# Fitting a nanobody to an RNase H-like domain

How can a binder cover a surface that mixes charged side chains with oily ones? Burying a hydrocarbon sheds water favorably, but burying a charge is costly unless a partner replaces that water. This site, built mostly from strands and loops, poses both problems. It belongs to a reverse transcriptase RNase H-like domain-containing protein from Araneoidea spiders.

Target sequence: MKQCDPAKPYIIRTDASNFALRAVLAQGEIPDEYPLEYASRLLTSAEKNYSTTEREALAVVWALQKFRGYIEGSEIIVASDRQPQKWLMS

Starting nanobody: QVKLEESGGGLVQAGGSLRLSCAASGSVSSIGLMGWFRQAPGKEREFVADILISDDSTYYADSVKGRFTIYRDNYKNTVYLQMNSLKPEDTAVYYCNALRSLNNREYWGQGTQVTVSS

In silico complex, binder last:
């Protein structure tokens, strides 16, 4: 059952490959966070020409937009691989 | 245009194994990603695993890592989910999912029931 607590931070885990972006929205304490939503998107032809670093950044931007309805006004932790980064969204 | 048909579900005892299949038909040449979601009664549908058609790279939900393996048959537009060490909490309807490359259009199968008895 997906139950979110808007007073707690959201966690967004992202992954970018040569062909697709993936993101998981979660809450709780890393590494035991509870998943709330999953999203994926295949890259366009132009995006496949991006560097690895550019695709990882794209994944974060895309995930924030994709999950905006949940996370607006909340504290956000973004984790690509296993290095979380803290963001504030309002 | 794209039709997904799941098979291979059934009743199995805890600790057992099943293999699910998802066959894609119709306008399949543009499918770029296929995967599996599951939905237990009274719960939201949750992600299980997916596979990229371009390079066979895979991604798994934490709850199934090490127990489930997604793979595909190069000759067929068919994706498989090998489910080992099944637990009662794996009981759900399993849905196949696919994304079309150019527009990320989603396609869903009708689902196949998996029941794991203790």
């Amino acid at each position: 059952m997906k139950q979110c607590d808007p007073a707690k931070p959201y966690i967004i885990r992202t992954d970018a490959s040569n062909f697709a972006l993936r993101a998981v929205l979660a809450q709780g304490e890393i590494p035991d966070e509870y998943p709330l939503e999953y999203a994926s998107r295949l890259l366009t032809s132009a995006e496949k020409n991006y560097s690895t670093t550019e695709r990882e950044a794209l994944a974060v931007v895309w995930a924030l937009q994709k999950f905006r309805g949940y996370i607006e006004g909340s504290e956000i932790i973004v984790a690509s691989d296993r290095q979380p980064q803290k963001w504030l969204m309002s | 245009q794209v039709k997904l048909e799941e098979s291979g579900g059934g009743l199995v005892q805890a600790g057992g194994s099943l293999r699910l299949s998802c066959a894609a038909s119709g306008s399949v040449s543009s499918i770029g990603l296929m995967g599996w979601f599951r939905q237990a009664p009274g719960k939201e549908r949750e992600f299980v695993a997916d596979i990229l058609i371009s390079d066979d790279s895979t991604y798994y939900a934490d709850s199934v890592k090490g127990r489930f393996t997604i793979y595909r048959d190069n000759y067929k537009n068919t994706v498989y989910l090998q489910m080992n060490s099944l637990k009662p909490e794996d009981t759900a309807v399993y849905y196949c999912n696919a994304l079309r490359s150019l527009n990320n259009r989603e396609y869903w199968g009708q689902g196949t029931q998996v029941t794991v008895s203790s």

All structures and binding effects here are computed and would need experiments to confirm them. Numbering is sequential along each chain, not an antibody scheme. Every mutation is made in the binder, on the running best.

## The contact loops, CDR2 and CDR3

Binder N104, in CDR3, rests against target R41 and L42 and hydrogen-bonds to the L42 backbone. Would N104D be a gain or a loss for binding? A predicted loss. No reliable pose emerges, but aspartate lacks the amide NH₂, so it may be unable to donate that bond.

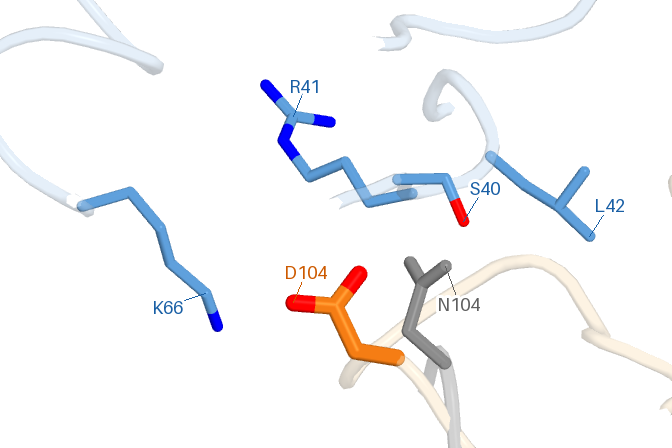
N104D near target R41 and L42, with the old side chain gray, the new one orange and target residues blue. Dashes in these pictures mark polar contacts in a single prediction; the description keeps to bonds found in a majority of the models.

Binder D55, in CDR2, lies against target F19. True or false: the D55S variant binds less tightly than the running best. True, it is predicted to bind less tightly. Its placement is uncertain; serine may cover less of the ring or change the loop's shape.

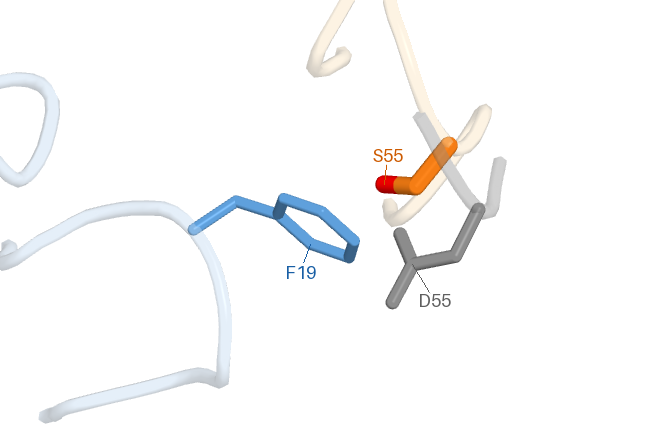
D55S beside target F19.

Binder D50, also in CDR2, forms a salt bridge with target R22 and a hydrogen bond with Y38. Does the D50N variant bind more tightly than the running best? No, far less tightly by prediction, and it cannot be placed with confidence. Asparagine keeps the size but drops the charge, suggesting that the salt bridge matters.

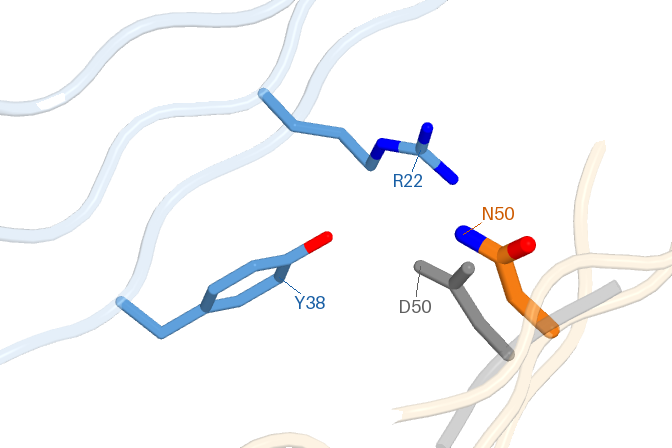
D50N with target R22 and Y38.

Binder L52, in CDR2, touches target A20. Will L52V let the binder engage the target more strongly? Yes, the model has it engaging more strongly. V52 meets target F19, and the backbone of binder S57 gains a hydrogen bond to target R22. The smaller side chain may let the loop settle closer. L52V is carried forward.

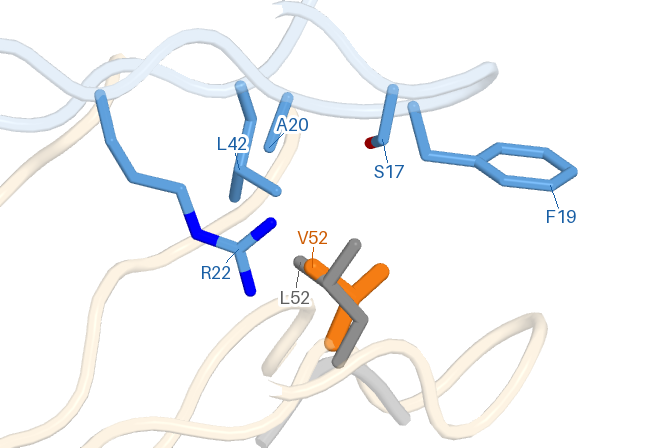
L52V near target F19, A20 and R22.

## The patch around target S40 and L42

Binder L33, in CDR1, only grazes target A20, S40 and L42. True or false: the L33M variant would outperform the running best. False, the two are predicted to tie. M33 brushes the same residues plus target R22, while binder L99 loses contact with target L42. Such light contacts probably contribute little, and leucine stays.

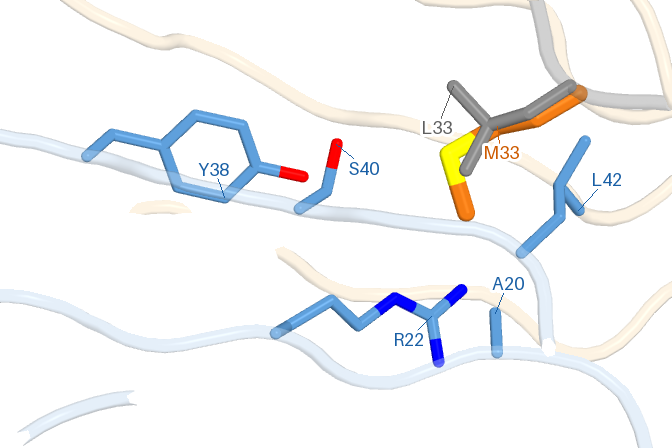
L33M among target A20, R22, S40 and L42.

Binder N104 still touches target R41 and L42, with its hydrogen bond to the L42 backbone. Would N104L be a gain or a loss? A large predicted loss, with no dependable pose. Leucine is similar in size but its side chain cannot hydrogen-bond, so filling the space seems insufficient.

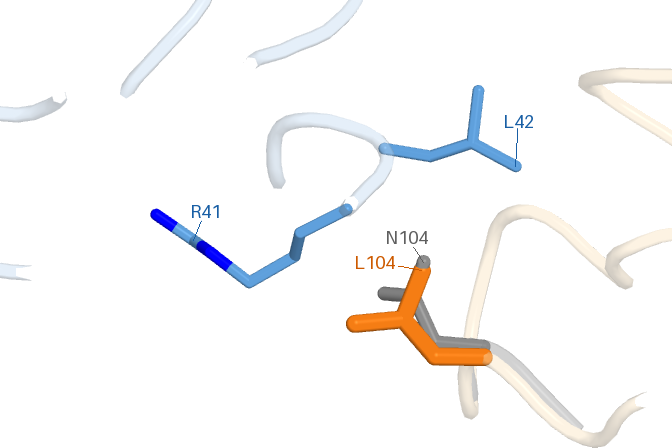
N104L overlaid on the earlier pose, beside target R41 and L42.

Binder L99, in CDR3, sits against target S40 and L42. True or false: the L99I variant binds less tightly than the running best. True, weaker binding is predicted. I99 keeps L42 but loses S40, perhaps because branching nearer the backbone fits this patch less well.

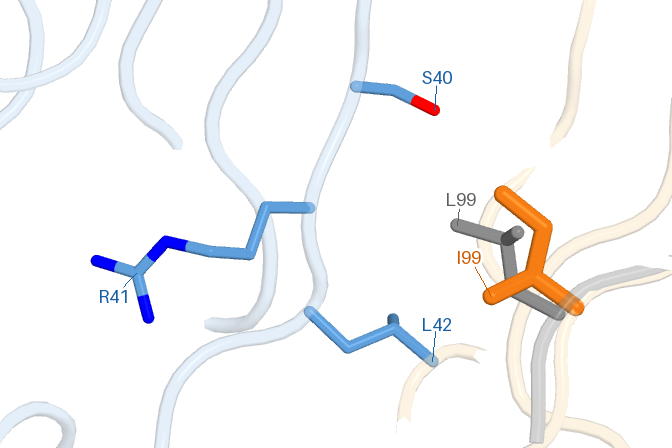
L99I near target S40, R41 and L42.

## CDR2 and target R22

Binder D50 pairs with target R22 and Y38, while binder V52 touches target F19. Does the D50R+V52Y variant bind more tightly than the running best? No, it is expected to bind far less tightly, and its pose is unresolved. Arginine could repel target R22 and tyrosine could crowd the loop, but their effects cannot be separated.

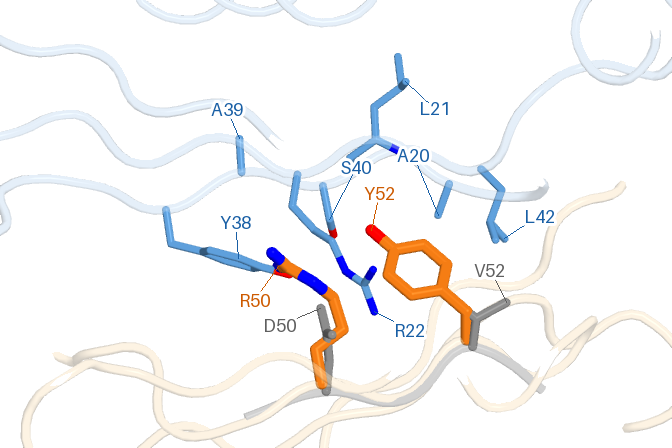
D50R+V52Y overlaid on the earlier pose, near target A20, R22 and Y38.

Binder Y59, in CDR2, spans target D15, R22, V24 and Y38. Will Y59S let the binder engage more strongly? No, far less strongly in the prediction. No trustworthy pose results; serine is probably too small to replace the ring's broad contact.

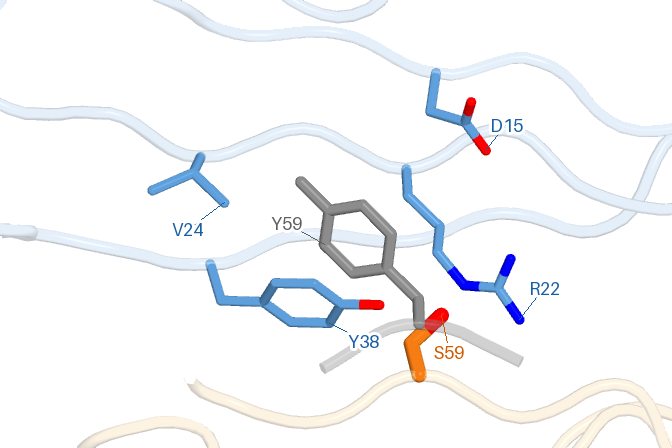
Y59S with target D15, R22, V24 and Y38.

Binder I51, in CDR2, makes only glancing contact with target R22. True or false: the I51L variant would outperform the running best. False, the computed result is a tie. L51 is just as marginal, suggesting that this side chain does little at the interface. Isoleucine stays.

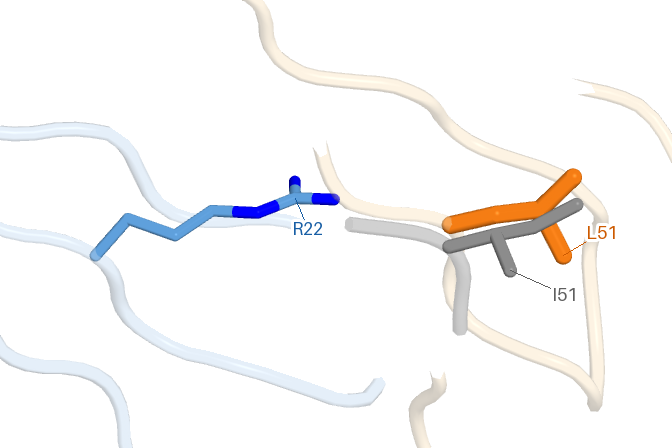
I51L beside target R22.

Binder S57, in CDR2, hydrogen-bonds through its backbone to target R22. Would S57D be a gain or a loss? A predicted gain. D57 keeps that bond and adds salt bridges with target R22 and R82. These attractions apparently outweigh the like charge of nearby target D15. S57D joins L52V in the running best.

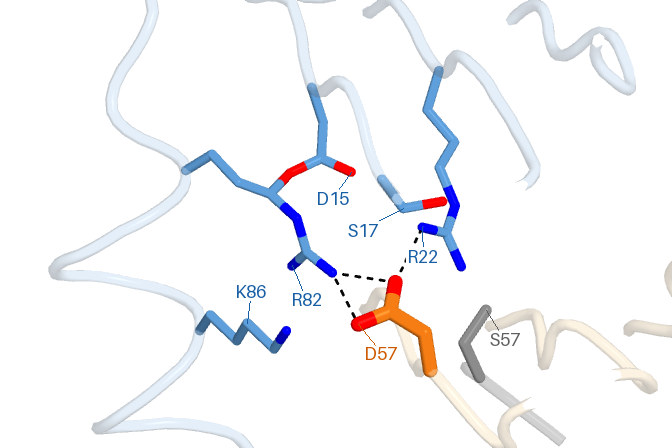
S57D among target D15, S17, R22 and R82.

Binder D50 retains its salt bridge to target R22 and hydrogen bond to Y38. True or false: the D50F variant binds less tightly than the running best. True, and by a wide predicted margin. The model finds no convincing pose. Phenylalanine can make neither bond, and every replacement tried here removes the negative charge, the likely common cause.

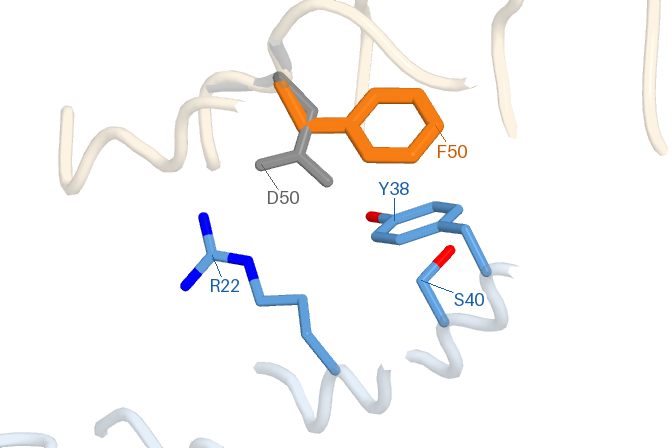
D50F overlaid on the earlier pose, near target R22, Y38 and S40.

## Across CDR2 and CDR3

Binder T58, in CDR2, skims target R22, and binder N104 holds target R41 and L42, including the L42 backbone. Does the T58S+N104K variant bind more tightly than the running best? No, far less tightly by prediction, with no settled pose. A long, positive lysine beside target R41 is a plausible cause, though T58S is never tested alone.

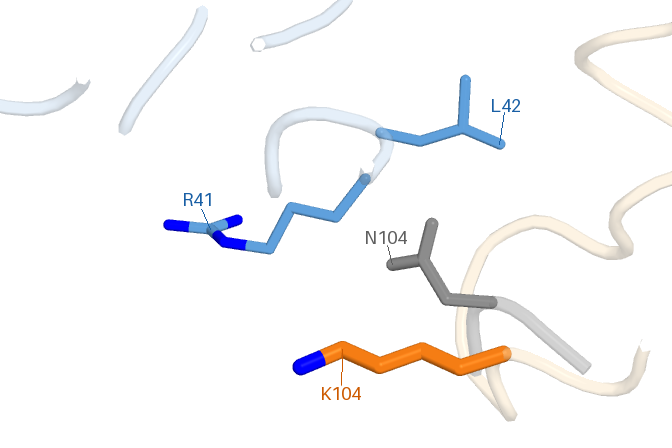
N104K, from T58S+N104K, beside target R41 and L42.

Binder Y59 covers target D15, R22, V24 and Y38, while binder L99 meets target S40 and L42. Will Y59F+L99F let the binder engage more strongly? No, the modelled engagement is far weaker. F59 keeps the same neighbors, and F99 keeps L42 but loses S40. That loss echoes L99I, yet the missing tyrosine hydroxyl could also matter.

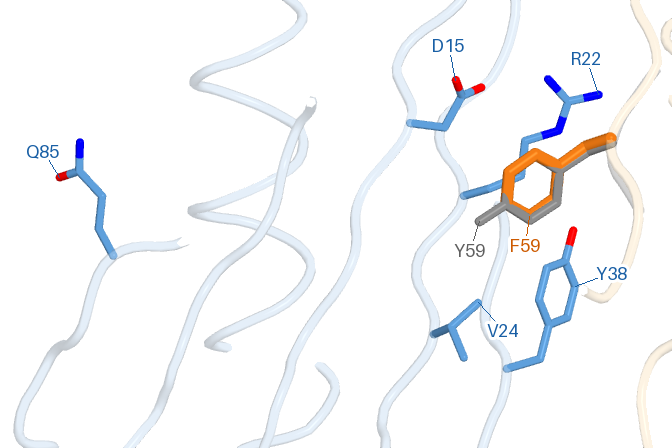
Y59F, from Y59F+L99F, with target D15, R22, V24 and Y38.

Binder S54, in CDR2, touches target F19, and binder R100, in CDR3, just reaches target L42. True or false: the S54E+R100I variant would outperform the running best. True, it is predicted to outperform it. E54 still touches F19 and I100 still only grazes L42, so the contacts do not explain the gain. Both mutations are kept, and neither can be credited alone.

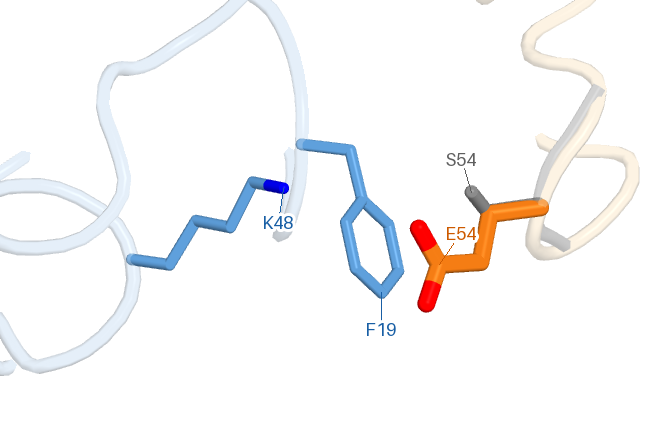
S54E, from S54E+R100I, near target F19 and K48.

## The loops flanking target L42 and R22

Binder L33 remains in faint contact with target A20, S40 and L42. Would L33M be a gain or a loss on this updated running best? Neither, according to the prediction. M33 now rests firmly on S40, but that extra contact seems worth little. Leucine stays.

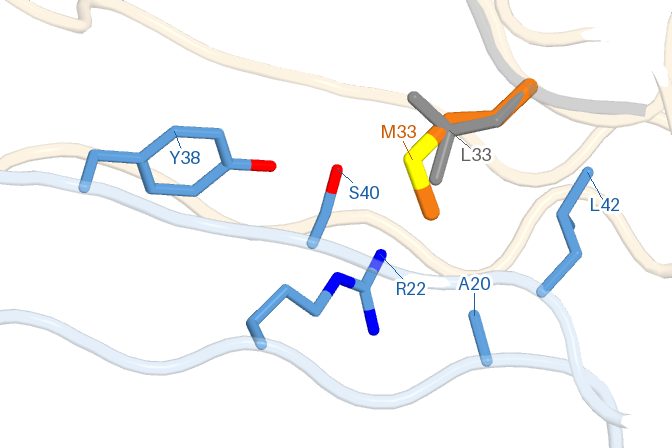
L33M near target A20, S40 and L42.

Binder L102, in CDR3, has no lasting contact with the target. True or false: the L102K variant binds less tightly than the running best. False, predicted binding is roughly equal. K102 also stays clear of the target, which probably explains why the charge is tolerated. The mutation is not kept.

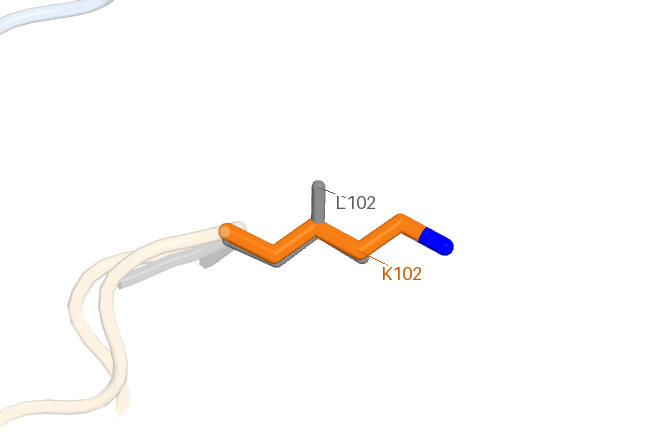
L102K, with no target residue close enough to draw.

Binder G32, in CDR1, lightly brushes target L42. Binder D57 touches target S17, lies near D15, and holds R22 by a salt bridge and a backbone hydrogen bond. Does the G32M+D57Y variant bind more tightly than the running best? No, it is computed to bind far less tightly.

M32 presses against target L42, while Y57 contacts target D15, S17 and R22 and hydrogen-bonds to D15. However, position 57 loses its bonds to R22, and binder Y59 loses target V24. The missing salt bridge may outweigh the new packing, though replacing glycine could also strain CDR1.

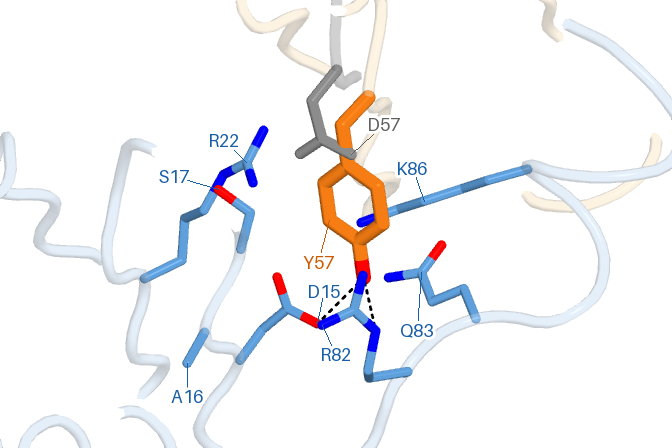
D57Y, from G32M+D57Y, among target D15, S17 and R22.

Binder N104 continues to touch target R41 and L42 and to hydrogen-bond to the L42 backbone. Will N104L let the present running best engage more strongly? No, it is again predicted to engage far less strongly. L104 makes no steady target contact, although binder L99 picks up target R41. This supports the idea that the amide anchors this part of CDR3.

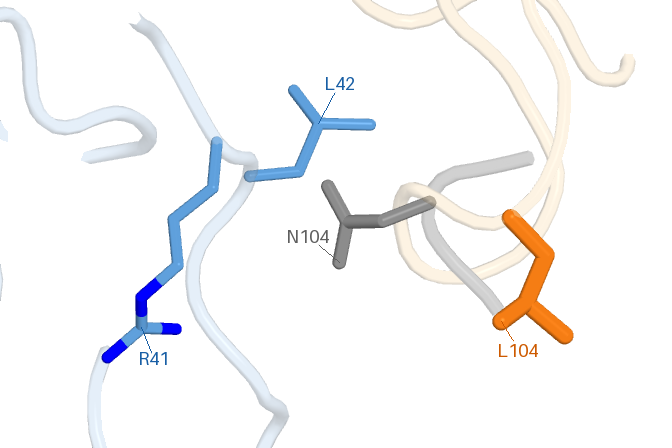
N104L beside target R41 and L42.

## The whole interface

The best design overall carries L52V+S54E+S57D+R100I. It is predicted to bind far better than the starting nanobody, with moderate confidence in the modelled interface.

Final sequence: QVKLEESGGGLVQAGGSLRLSCAASGSVSSIGLMGWFRQAPGKEREFVADIVIEDDDTYYADSVKGRFTIYRDNYKNTVYLQMNSLKPEDTAVYYCNALISLNNREYWGQGTQVTVSS

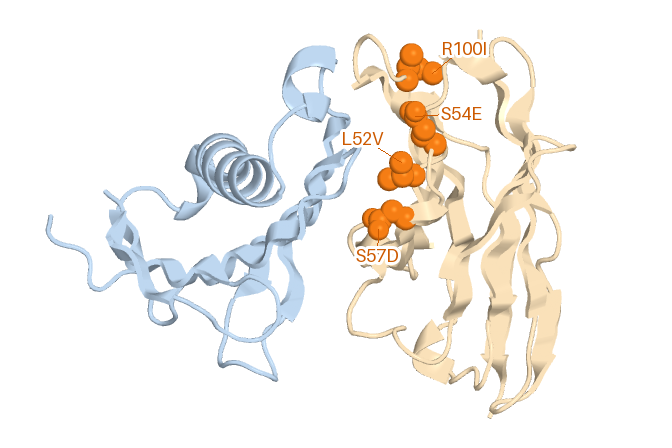
The final complex, with the target pale blue, the binder pale orange and side chains that differ from the start as orange spheres.

The predictions favor negative charge around target R22. That means aspartate at binder position 50, which also hydrogen-bonds to target Y38, and another at 57, despite nearby target D15. They favor a broad ring at binder 59, with tyrosine the supported choice. Framework F37 and F47 also contact target Y38, but are untested.

Beside target F19, the favored binder residues are a compact valine at 52 and aspartate at 55. E54 is supported only together with I100. On the patch formed by target S40, R41 and L42, the predictions favor leucine at binder 99 and asparagine at 104, whose amide can bond to the target backbone.

Binder positions 33, 51 and 102 tolerate the swaps tried, without predicted benefit. The changes to avoid are removing the charge at 50, shrinking 59 to serine, reshaping 99, and giving 104 a charged or purely oily side chain. Here the predictions tend to favor well-matched polar partners and a close fit over added bulk.